Interviewer: The target is a response regulator receiver domain-containing protein from Bacteroidota: MNKHSSLNILLADDDAIDRELFIEGINHTGITYTINEVENGEQVLSYLSGGIEKPDLIILDLNMPVKDGRSTLKELKNQDQFKRIPVVIMSTSNSKFDIALAYDNGANLFVVKPDDFKELVHLLTSLFSVFSPSLHLLRHHN

The starting antibody Fv, numbered sequentially along each chain, is: VH: EVTLKESGPALVKPTQTLTLTCTFSGFSLSHGARNLGWIRQPPGKALEWLANISSDDRKSYNPSLKNRLTISKDTSKNQVVLTMTNMDPVDTATYYCARVAFNRFHVWGQGTMVTVSS VL: DIQMTQSPSSLSASVGDRVTITCLASEDIDEFLAWYQQKPGKAPKLLIYAASFLKSGVPSRFSGSGSGTDYTLTISSLQPEDFATYYCQQDYSKNGTFGGGTKVEIK

Modelled complex:
């Protein structure tokens, strides 16, 4: 059985309650994970530049103070050392402009934040099934 | 830190319209999936949800009170306003505002007591 | 709408007692249930969400359990600060409803 033993997640969102609820949602999926939390795009970049452990996945909110998710995504995907880390945008925006811009700048997925916990759990269960051994996301790329 | 504070009249006459303001800090309703709601509690009785408003201006109301309630926000002032028409003595209660996520009330204001009497 | 029936409506207990409060939903709410504590003159405080998950900072003597329509809040060893009224609330639907409350009083 060749299952991924733990998923390393970097969660970027400026709202502590939204971060708590995301973690509540993951806990209901039953996956094994580690998570690091940051509050803005500047902290995303600092974490990646200063850390010895790169995340398997970045969950990135669009609207954050100091440095927003739009700028952060663009900067991440413009750097050779970070551009292969999968980025999922998780935003309240349903704007066709924001969605198109995110994909143009290299987001792997754009998710509109659910306002219902059951929907959040279903979303996260589906999202994390992509990290199964049968799928080759950029987790083994150096 | 998230904080909320209710303000409005302590006394309202029957048939008048009640206007309550929730002033909040520690988050913004200009973006994000953030909701704020109103709950009331008559003296010695259970909690009753009234209305919610989201950052994208989606609104929901208690169906039994829907025709009497209006909720709105002013994101520049960090305020949410609840209006309740045709007040009656049975509407005497403590009124709370709260930060809402996934239909739960995560952080509450201290509440404001509103008495409806002649 | 989903009706929530709490029992008992009140109970008397001593410090150190194990206290159990039940909440029955009129239909299956799939563990979308929250518990609140309210002390006299204070606003309610969220204790438990998703039937069994303790909110950060809530003492471990509080626990929640249940599934389907039947849910339970347990306080394993009652402390003086735990004398309060407890409310359940379903968060399965957007029109979340509260139970009638259970007042826990000193014996």
């Amino acid at each position: 059985m060749n299952k991924h033993s733990s998923l390393n997640i970097l969660l970027a969102d400026d709202d502590a309650i939204d971060r708590e609820l995301f973690i509540e949602g993951i806990n209901h999926t039953g996956i094994t994970y580690t998570i690091n939390e940051v509050e803005n795009g500047e902290q995303v970049l600092s974490y990646l530049s200063g850390g010895i452990e790169k995340p398997d996945l970045i969950i990135l909110d669009l609207n954050m103070p100091v440095k927003d998710g739009r700028s952060t995504l663009k900067e991440l995907k413009n750097q050779d050392q970070f551009k292969r880390i999968p980025v999922v945008i998780m935003s309240t925006s349903n704007s066709k402009f924001d969605i198109a811009l995110a994909y143009d700048n290299g987001a792997n997925l754009f998710v509109v934040k659910p306002d219902d916990f059951k929907e959040l759990v279903h979303l996260l269960t589906s999202l994390f099934s992509v990290f199964s051994p049968s799928l080759h996301l950029l987790r083994h790329h150096n | 830190e998230v904080t909320l504070k209710e303000s409005g009249p302590a006394l309202v006459k029957p048939t008048q319209t009640l206007t309550l303001t929730c002033t909040f800090s520690g988050f913004s309703l200009s973006h994000g999936a953030r909701n704020l709601g109103w709950i009331r509690q008559p003296p010695g009785k259970a909690l009753e949800w009234l209305a919610n408003i989201s950052s994208d201006d989606r609104k929901s109301y208690n169906p039994s009170l829907k025709n009497r309630l209006t909720i709105s926000k002013d994101t520049s002032k960090n305020q949410v306003v609840l209006t309740m028409t045709n007040m009656d003595p049975v509407d005497t209660a403590t009124y709370y505002c709260a930060r809402v996520a996934f239909n739960r009330f995560h952080v509450w204001g201290q509440g404001t007591m509103v008495t409806v009497s002649s | 709408d989903i009706q929530m029936t709490q029992s008992p409506s009140s109970l008397s207990a001593s410090v150190g007692d194990r206290v159990t409060i039940t909440c029955l939903a009129s239909e299956d709410i799939d563990e979308f249930l929250a518990w609140y504590q309210q002390k006299p003159g204070k606003a309610p405080k969220l204790l438990i969400y998703a039937a069994s998950f303790l909110k950060s900072g809530v003492p471990s003597r509080f626990s929640g359990s249940g599934s389907g329509t039947d849910y339970t809040l347990t306080i394993s060893s009652l402390q003086p600060e735990d004398f309060a009224t407890y409310y359940c609330q379903q968060d399965y639907s957007k029109n979340g409803t509260f139970g009638g409350g259970t007042k826990v009083e000193i014996k």

Designer: All structures and outcomes here are computed predictions, untested by experiment.

Interviewer: The first trial makes heavy-chain Leu36 to Ile and His106 to Tyr, with light-chain Phe32 to Asn and Phe53 to Val. What happens?

Designer: Predicted affinity rises, and this becomes the template for further mutations. Tyr106, like histidine, rests against target Ile17 and Leu21. Val53 keeps target His28 and trades Asn27 for Phe117, Asn32 gives up target Phe117 and Lys118, and Ile36 makes no lasting contact. No single mutation can take the credit.

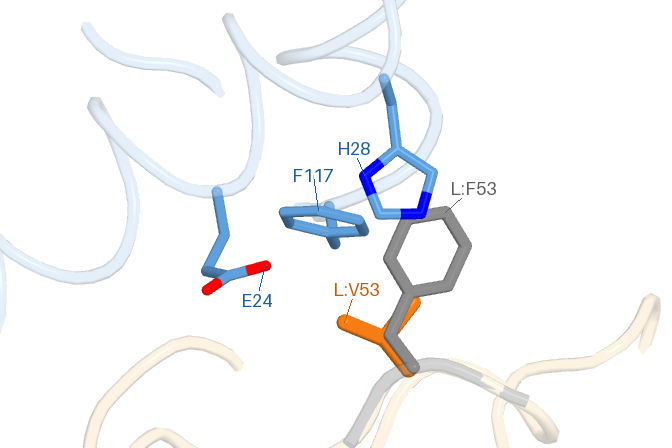
Light-chain Phe53 to Val, old side chain gray and new orange, with target Glu24, His28 and Phe117 in blue. In every panel, a dashed line is a polar contact in that particular model; the text goes by what most predictions agree on, which may be fewer bonds.

Interviewer: What about heavy-chain His31 to Asn, Ala33 to Leu and Arg104 to Met?

Designer: Computed binding goes up sharply, making this the template. In CDR-H1, positions 31 and 33 still meet target Asn63 and Thr92, while Met104 in CDR-H3 grazes target Leu21. Heavy-chain Tyr106 gains a hydrogen bond to target Glu20, so the benefit may be partly indirect.

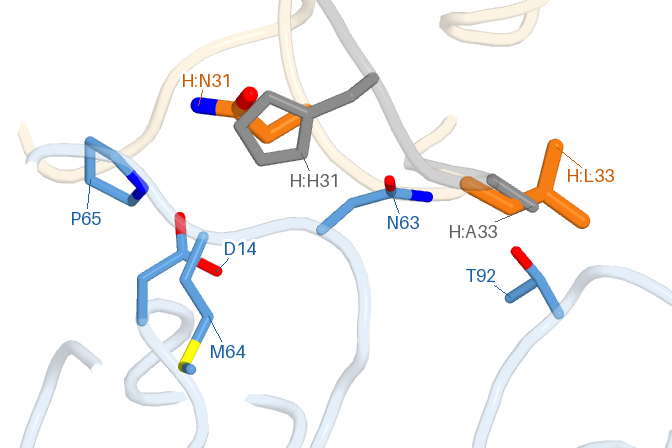
Heavy-chain His31 to Asn and Ala33 to Leu, near target Asn63 and Thr92.

Interviewer: And heavy-chain Asn31 to Val, Leu33 to Ile and Tyr106 to His?

Designer: Predicted affinity falls steeply. Val31 and Ile33 keep their neighbors, but His106 loses target Glu20, which pairs with light-chain Lys55 instead. Histidine may be too short to replace tyrosine's hydroxyl.

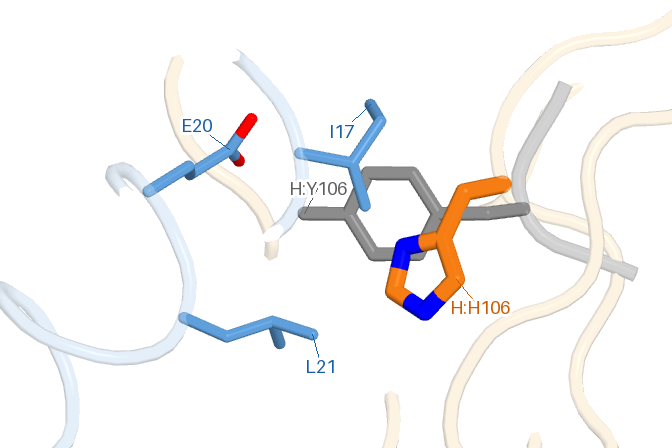
Heavy-chain Tyr106 to His, beside target Ile17, Glu20 and Leu21.

Interviewer: Heavy-chain Ser28 to Leu, Ala101 to Val and Asn103 to Arg?

Designer: Computed binding holds level, so the template stays. Val101 settles against target Leu21 without evident benefit, and Leu28 and Arg103 only brush the target.

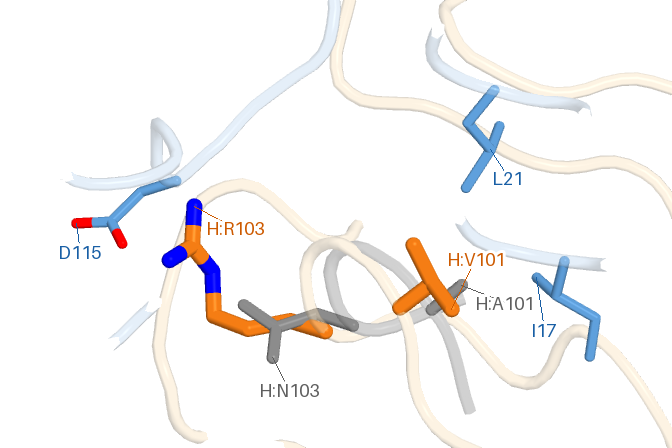
Heavy-chain Ala101 to Val and Asn103 to Arg, with target Leu21 and Asp115.

Interviewer: How about heavy-chain Asn31 to His and Tyr106 to His, plus light-chain Val53 to Phe?

Designer: That is a poorer predicted binder. His31 adds hydrogen bonds to target Asp14 and the Asn63 backbone, and Phe53 exchanges target Glu24 for Val121. Losing tyrosine's bond to target Glu20 may outweigh the additions.

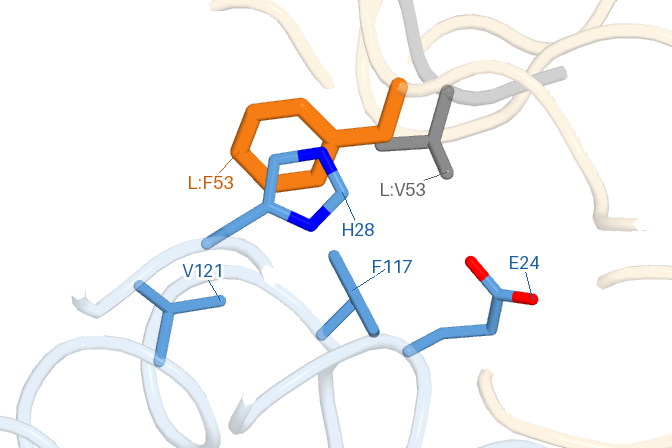
Light-chain Val53 to Phe, among target Glu24, His28, Phe117 and Val121.

Interviewer: Heavy-chain Ser55 to Gly and Arg58 to Asp, with light-chain Val53 to His?

Designer: These are predicted to diminish binding greatly. His53 hydrogen-bonds to target His28 but leaves Glu24. Neither heavy-chain position holds a contact before or after, so the cause is unclear, though added negative charge may suit this acidic surface poorly.

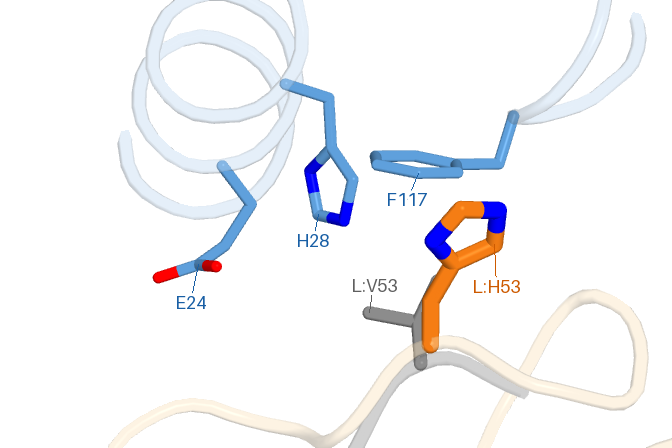
Light-chain Val53 to His, near target Glu24, His28 and Phe117.

Interviewer: Next come heavy-chain Leu33 to Phe and Arg34 to Lys, with light-chain Tyr49 to Ile and Val53 to Ile.

Designer: Computed binding goes down sharply. Arg34 forms salt bridges with target Asp14 and Asp15, whereas lysine's smaller charged group bridges only Asp14. Framework position 49 also loses target Leu21. Either loss could matter, since Phe33 and Ile53 retain the old contacts.

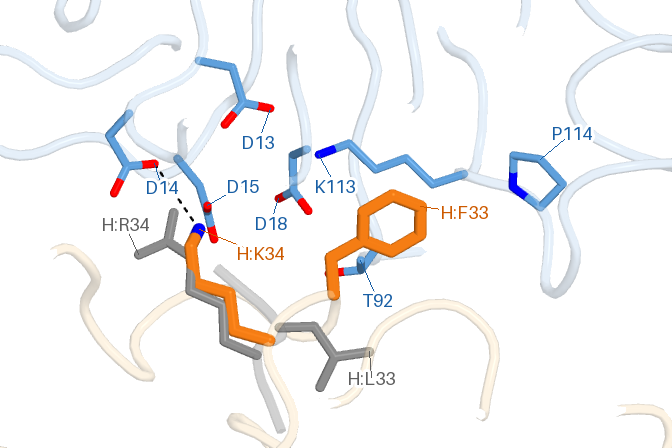
Heavy-chain Arg34 to Lys and Leu33 to Phe, with target Asp14, Asp15 and Thr92.

Interviewer: What of heavy-chain Leu33 to Phe and Tyr106 to His, with light-chain Asp30 to Gly and Tyr49 to Leu?

Designer: The set is computed to be strongly unfavorable. Phe33 stays on target Thr92, but His106 loses target Glu20, Gly30 cannot form the salt bridge to target Lys118, and Leu49 misses target Leu21. These losses may add up.

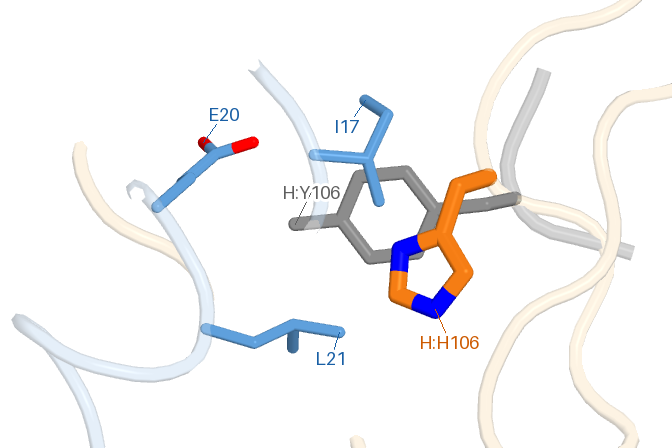
Heavy-chain Tyr106 to His, with target Ile17, Glu20 and Leu21.

Interviewer: Heavy-chain Asn31 to His, Gly32 to Pro and Ala101 to Val, plus light-chain Asn32 to Lys?

Designer: Predicted affinity hardly moves. His31 bonds to the backbone of target Asn63 and Val101 meets target Leu21, without net gain. Pro32 stays peripheral, and Lys32 keeps asparagine's contact with target Asp116.

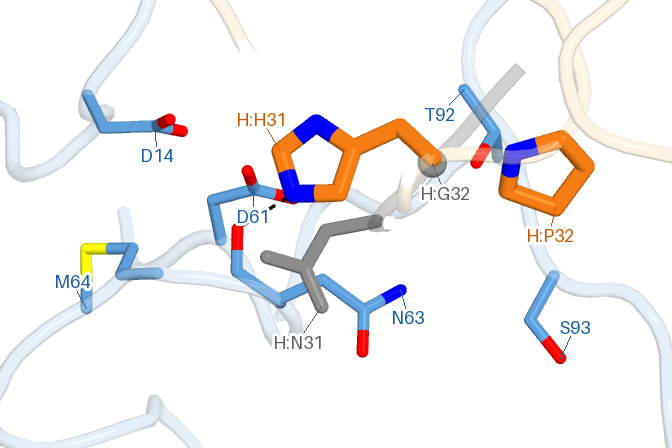
Heavy-chain Asn31 to His and Gly32 to Pro, near target Asn63 and Thr92.

Interviewer: And heavy-chain Asn31 to Thr and Leu33 to Lys, with light-chain Asn32 to Leu?

Designer: Computed binding is essentially unchanged. They still touch target Asn63, Thr92 and Asp116 respectively, suggesting that these contacts tolerate varied chemistry.

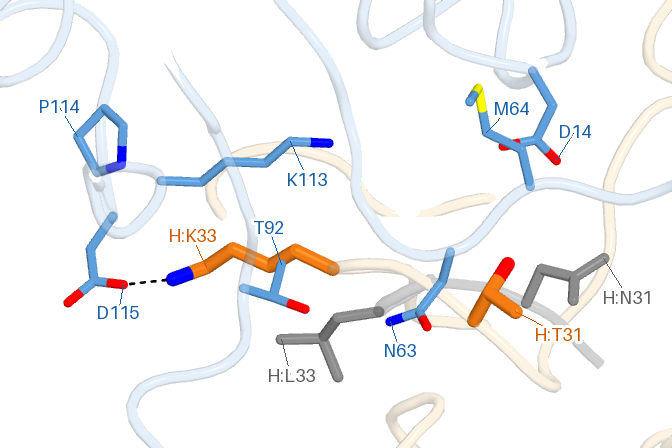
Heavy-chain Asn31 to Thr and Leu33 to Lys, beside target Asn63 and Thr92.

Interviewer: Heavy-chain Phe102 to Leu and Tyr106 to Phe, with light-chain Asp30 to Leu?

Designer: This is a much poorer predicted binder. Phe106 lacks the hydroxyl that bonds target Glu20, and Leu30 forfeits the salt bridge to target Lys118. Leu102 keeps target Leu21 and Asp115 through Phe117, though it may fill that space less well.

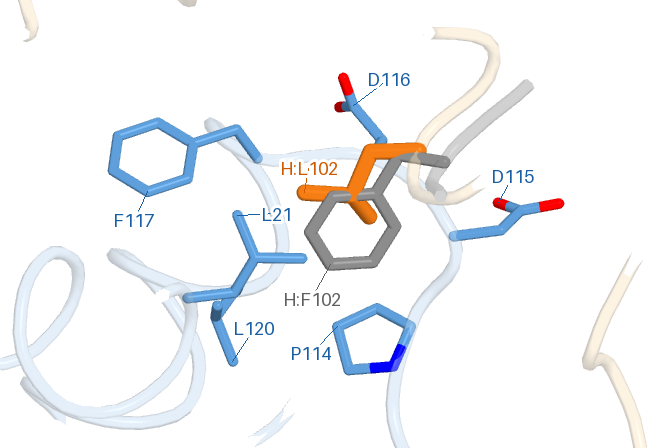
Heavy-chain Phe102 to Leu, among target Leu21, Asp115, Asp116 and Phe117.

Interviewer: What about heavy-chain Leu33 to Gly, with light-chain Asn32 to Leu and Ser52 to Asp?

Designer: Predicted affinity stays about level. Leu32 keeps target Asp116, and position 52 remains off the interface. Gly33 nearly lets go of target Thr92, so leucine's bulk there seems dispensable.

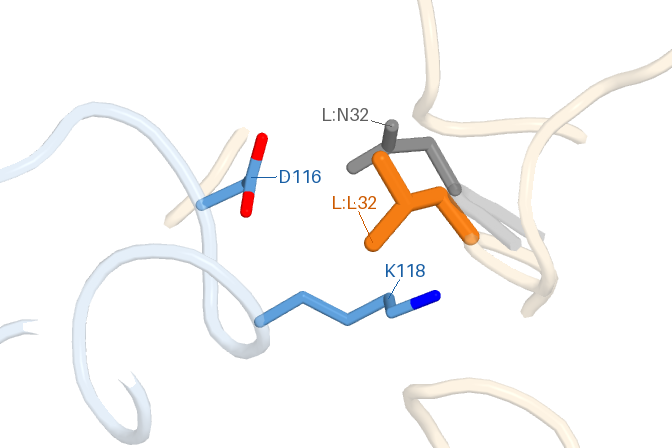
Light-chain Asn32 to Leu, near target Asp116 and Lys118.

Interviewer: Heavy-chain Tyr106 to Trp, with light-chain Val53 to Lys and Ser56 to Asp?

Designer: Predicted affinity falls a long way. Trp106 covers the same residues without the hydrogen bond. Lys53 gains a salt bridge to target Glu24 but loses Phe117, and Asp56 brings negative charge close to target Glu20, probably repelling it.

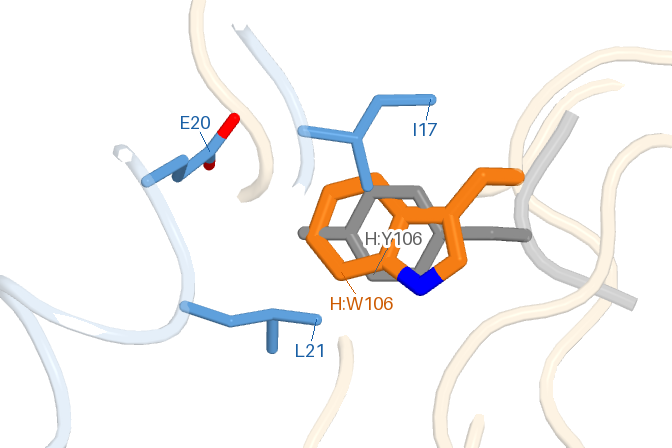
Heavy-chain Tyr106 to Trp, beside target Ile17, Glu20 and Leu21.

Interviewer: Heavy-chain Gly32 to Ser, with light-chain Asp91 to Thr, Lys94 to Asp and Asn95 to Arg?

Designer: There is little change in computed binding. Ser32 only skims target Thr92, and the three CDR-L3 positions have no stable contact before or after.

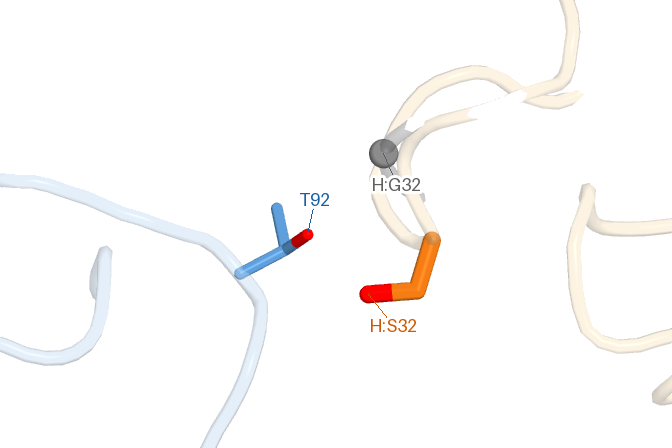
Heavy-chain Gly32 to Ser, near target Thr92.

Interviewer: And heavy-chain Asn31 to Asp and Gly32 to Ala, with light-chain Tyr49 to Glu?

Designer: They are predicted to diminish binding severely. The complex cannot be modelled reliably, so the new contacts are unknown. Plausibly, glutamate is ill suited to replace a ring lying on target Leu21 and Phe117, and the acidic surface disfavors two more negative charges.

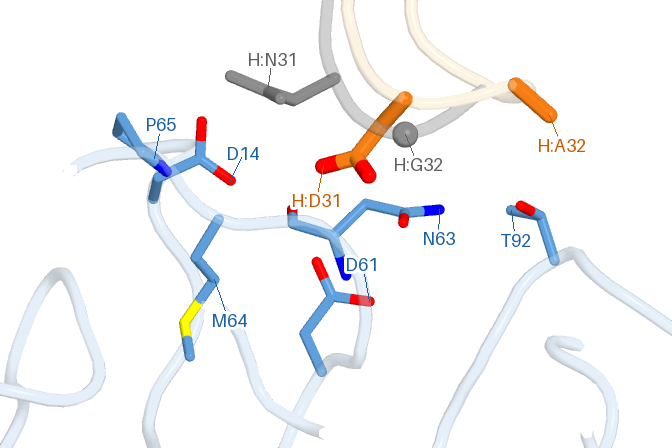
Heavy-chain Asn31 to Asp and Gly32 to Ala, laid onto the template's pose near target Asp14, Asn63 and Thr92.

Interviewer: Which design is best overall?

Designer: The template from the second trial, a far better predicted binder than the start, with a moderately confident interface. It carries heavy-chain Asn31, Leu33, Ile36, Met104 and Tyr106, and light-chain Asn32 and Val53: VH: EVTLKESGPALVKPTQTLTLTCTFSGFSLSNGLRNIGWIRQPPGKALEWLANISSDDRKSYNPSLKNRLTISKDTSKNQVVLTMTNMDPVDTATYYCARVAFNMFYVWGQGTMVTVSS VL: DIQMTQSPSSLSASVGDRVTITCLASEDIDENLAWYQQKPGKAPKLLIYAASVLKSGVPSRFSGSGSGTDYTLTISSLQPEDFATYYCQQDYSKNGTFGGGTKVEIK

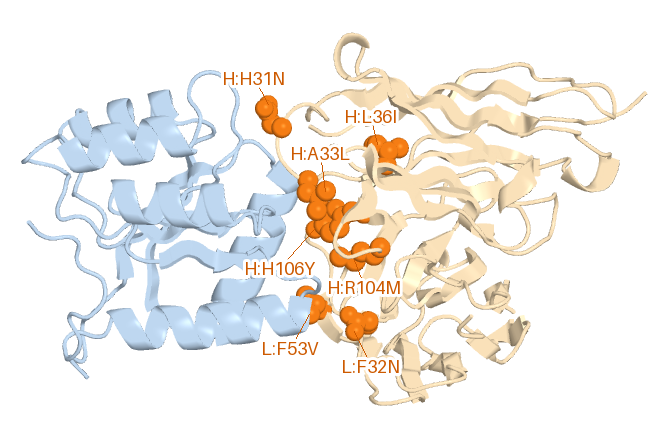
The final complex, target pale blue and binder pale orange, with mutated side chains as orange spheres.

Interviewer: What does this target want from a binder?

Designer: Mutations come in groups here, so individual roles are inferred. On the heavy chain, the predictions favor Tyr106, covering target Ile17 and Leu21 while bonding Glu20; every trial replacing it fares worse. They also favor aromatic Phe102 against target Leu21 and Phe117, and Arg34 at target Asp14 and Asp15. Arg99, never varied, bridges target Asp15 and Asp18.

On the light chain, they favor acidic Asp30 opposite target Lys118, with aromatic Tyr49 and small, nonpolar Val53 on target Phe117. Heavy-chain positions 31 to 33 and light-chain 32 accept several side chains. The predictions argue against shrinking the central aromatics, breaking those salt bridges, or adding negative charge near the target's acidic residues.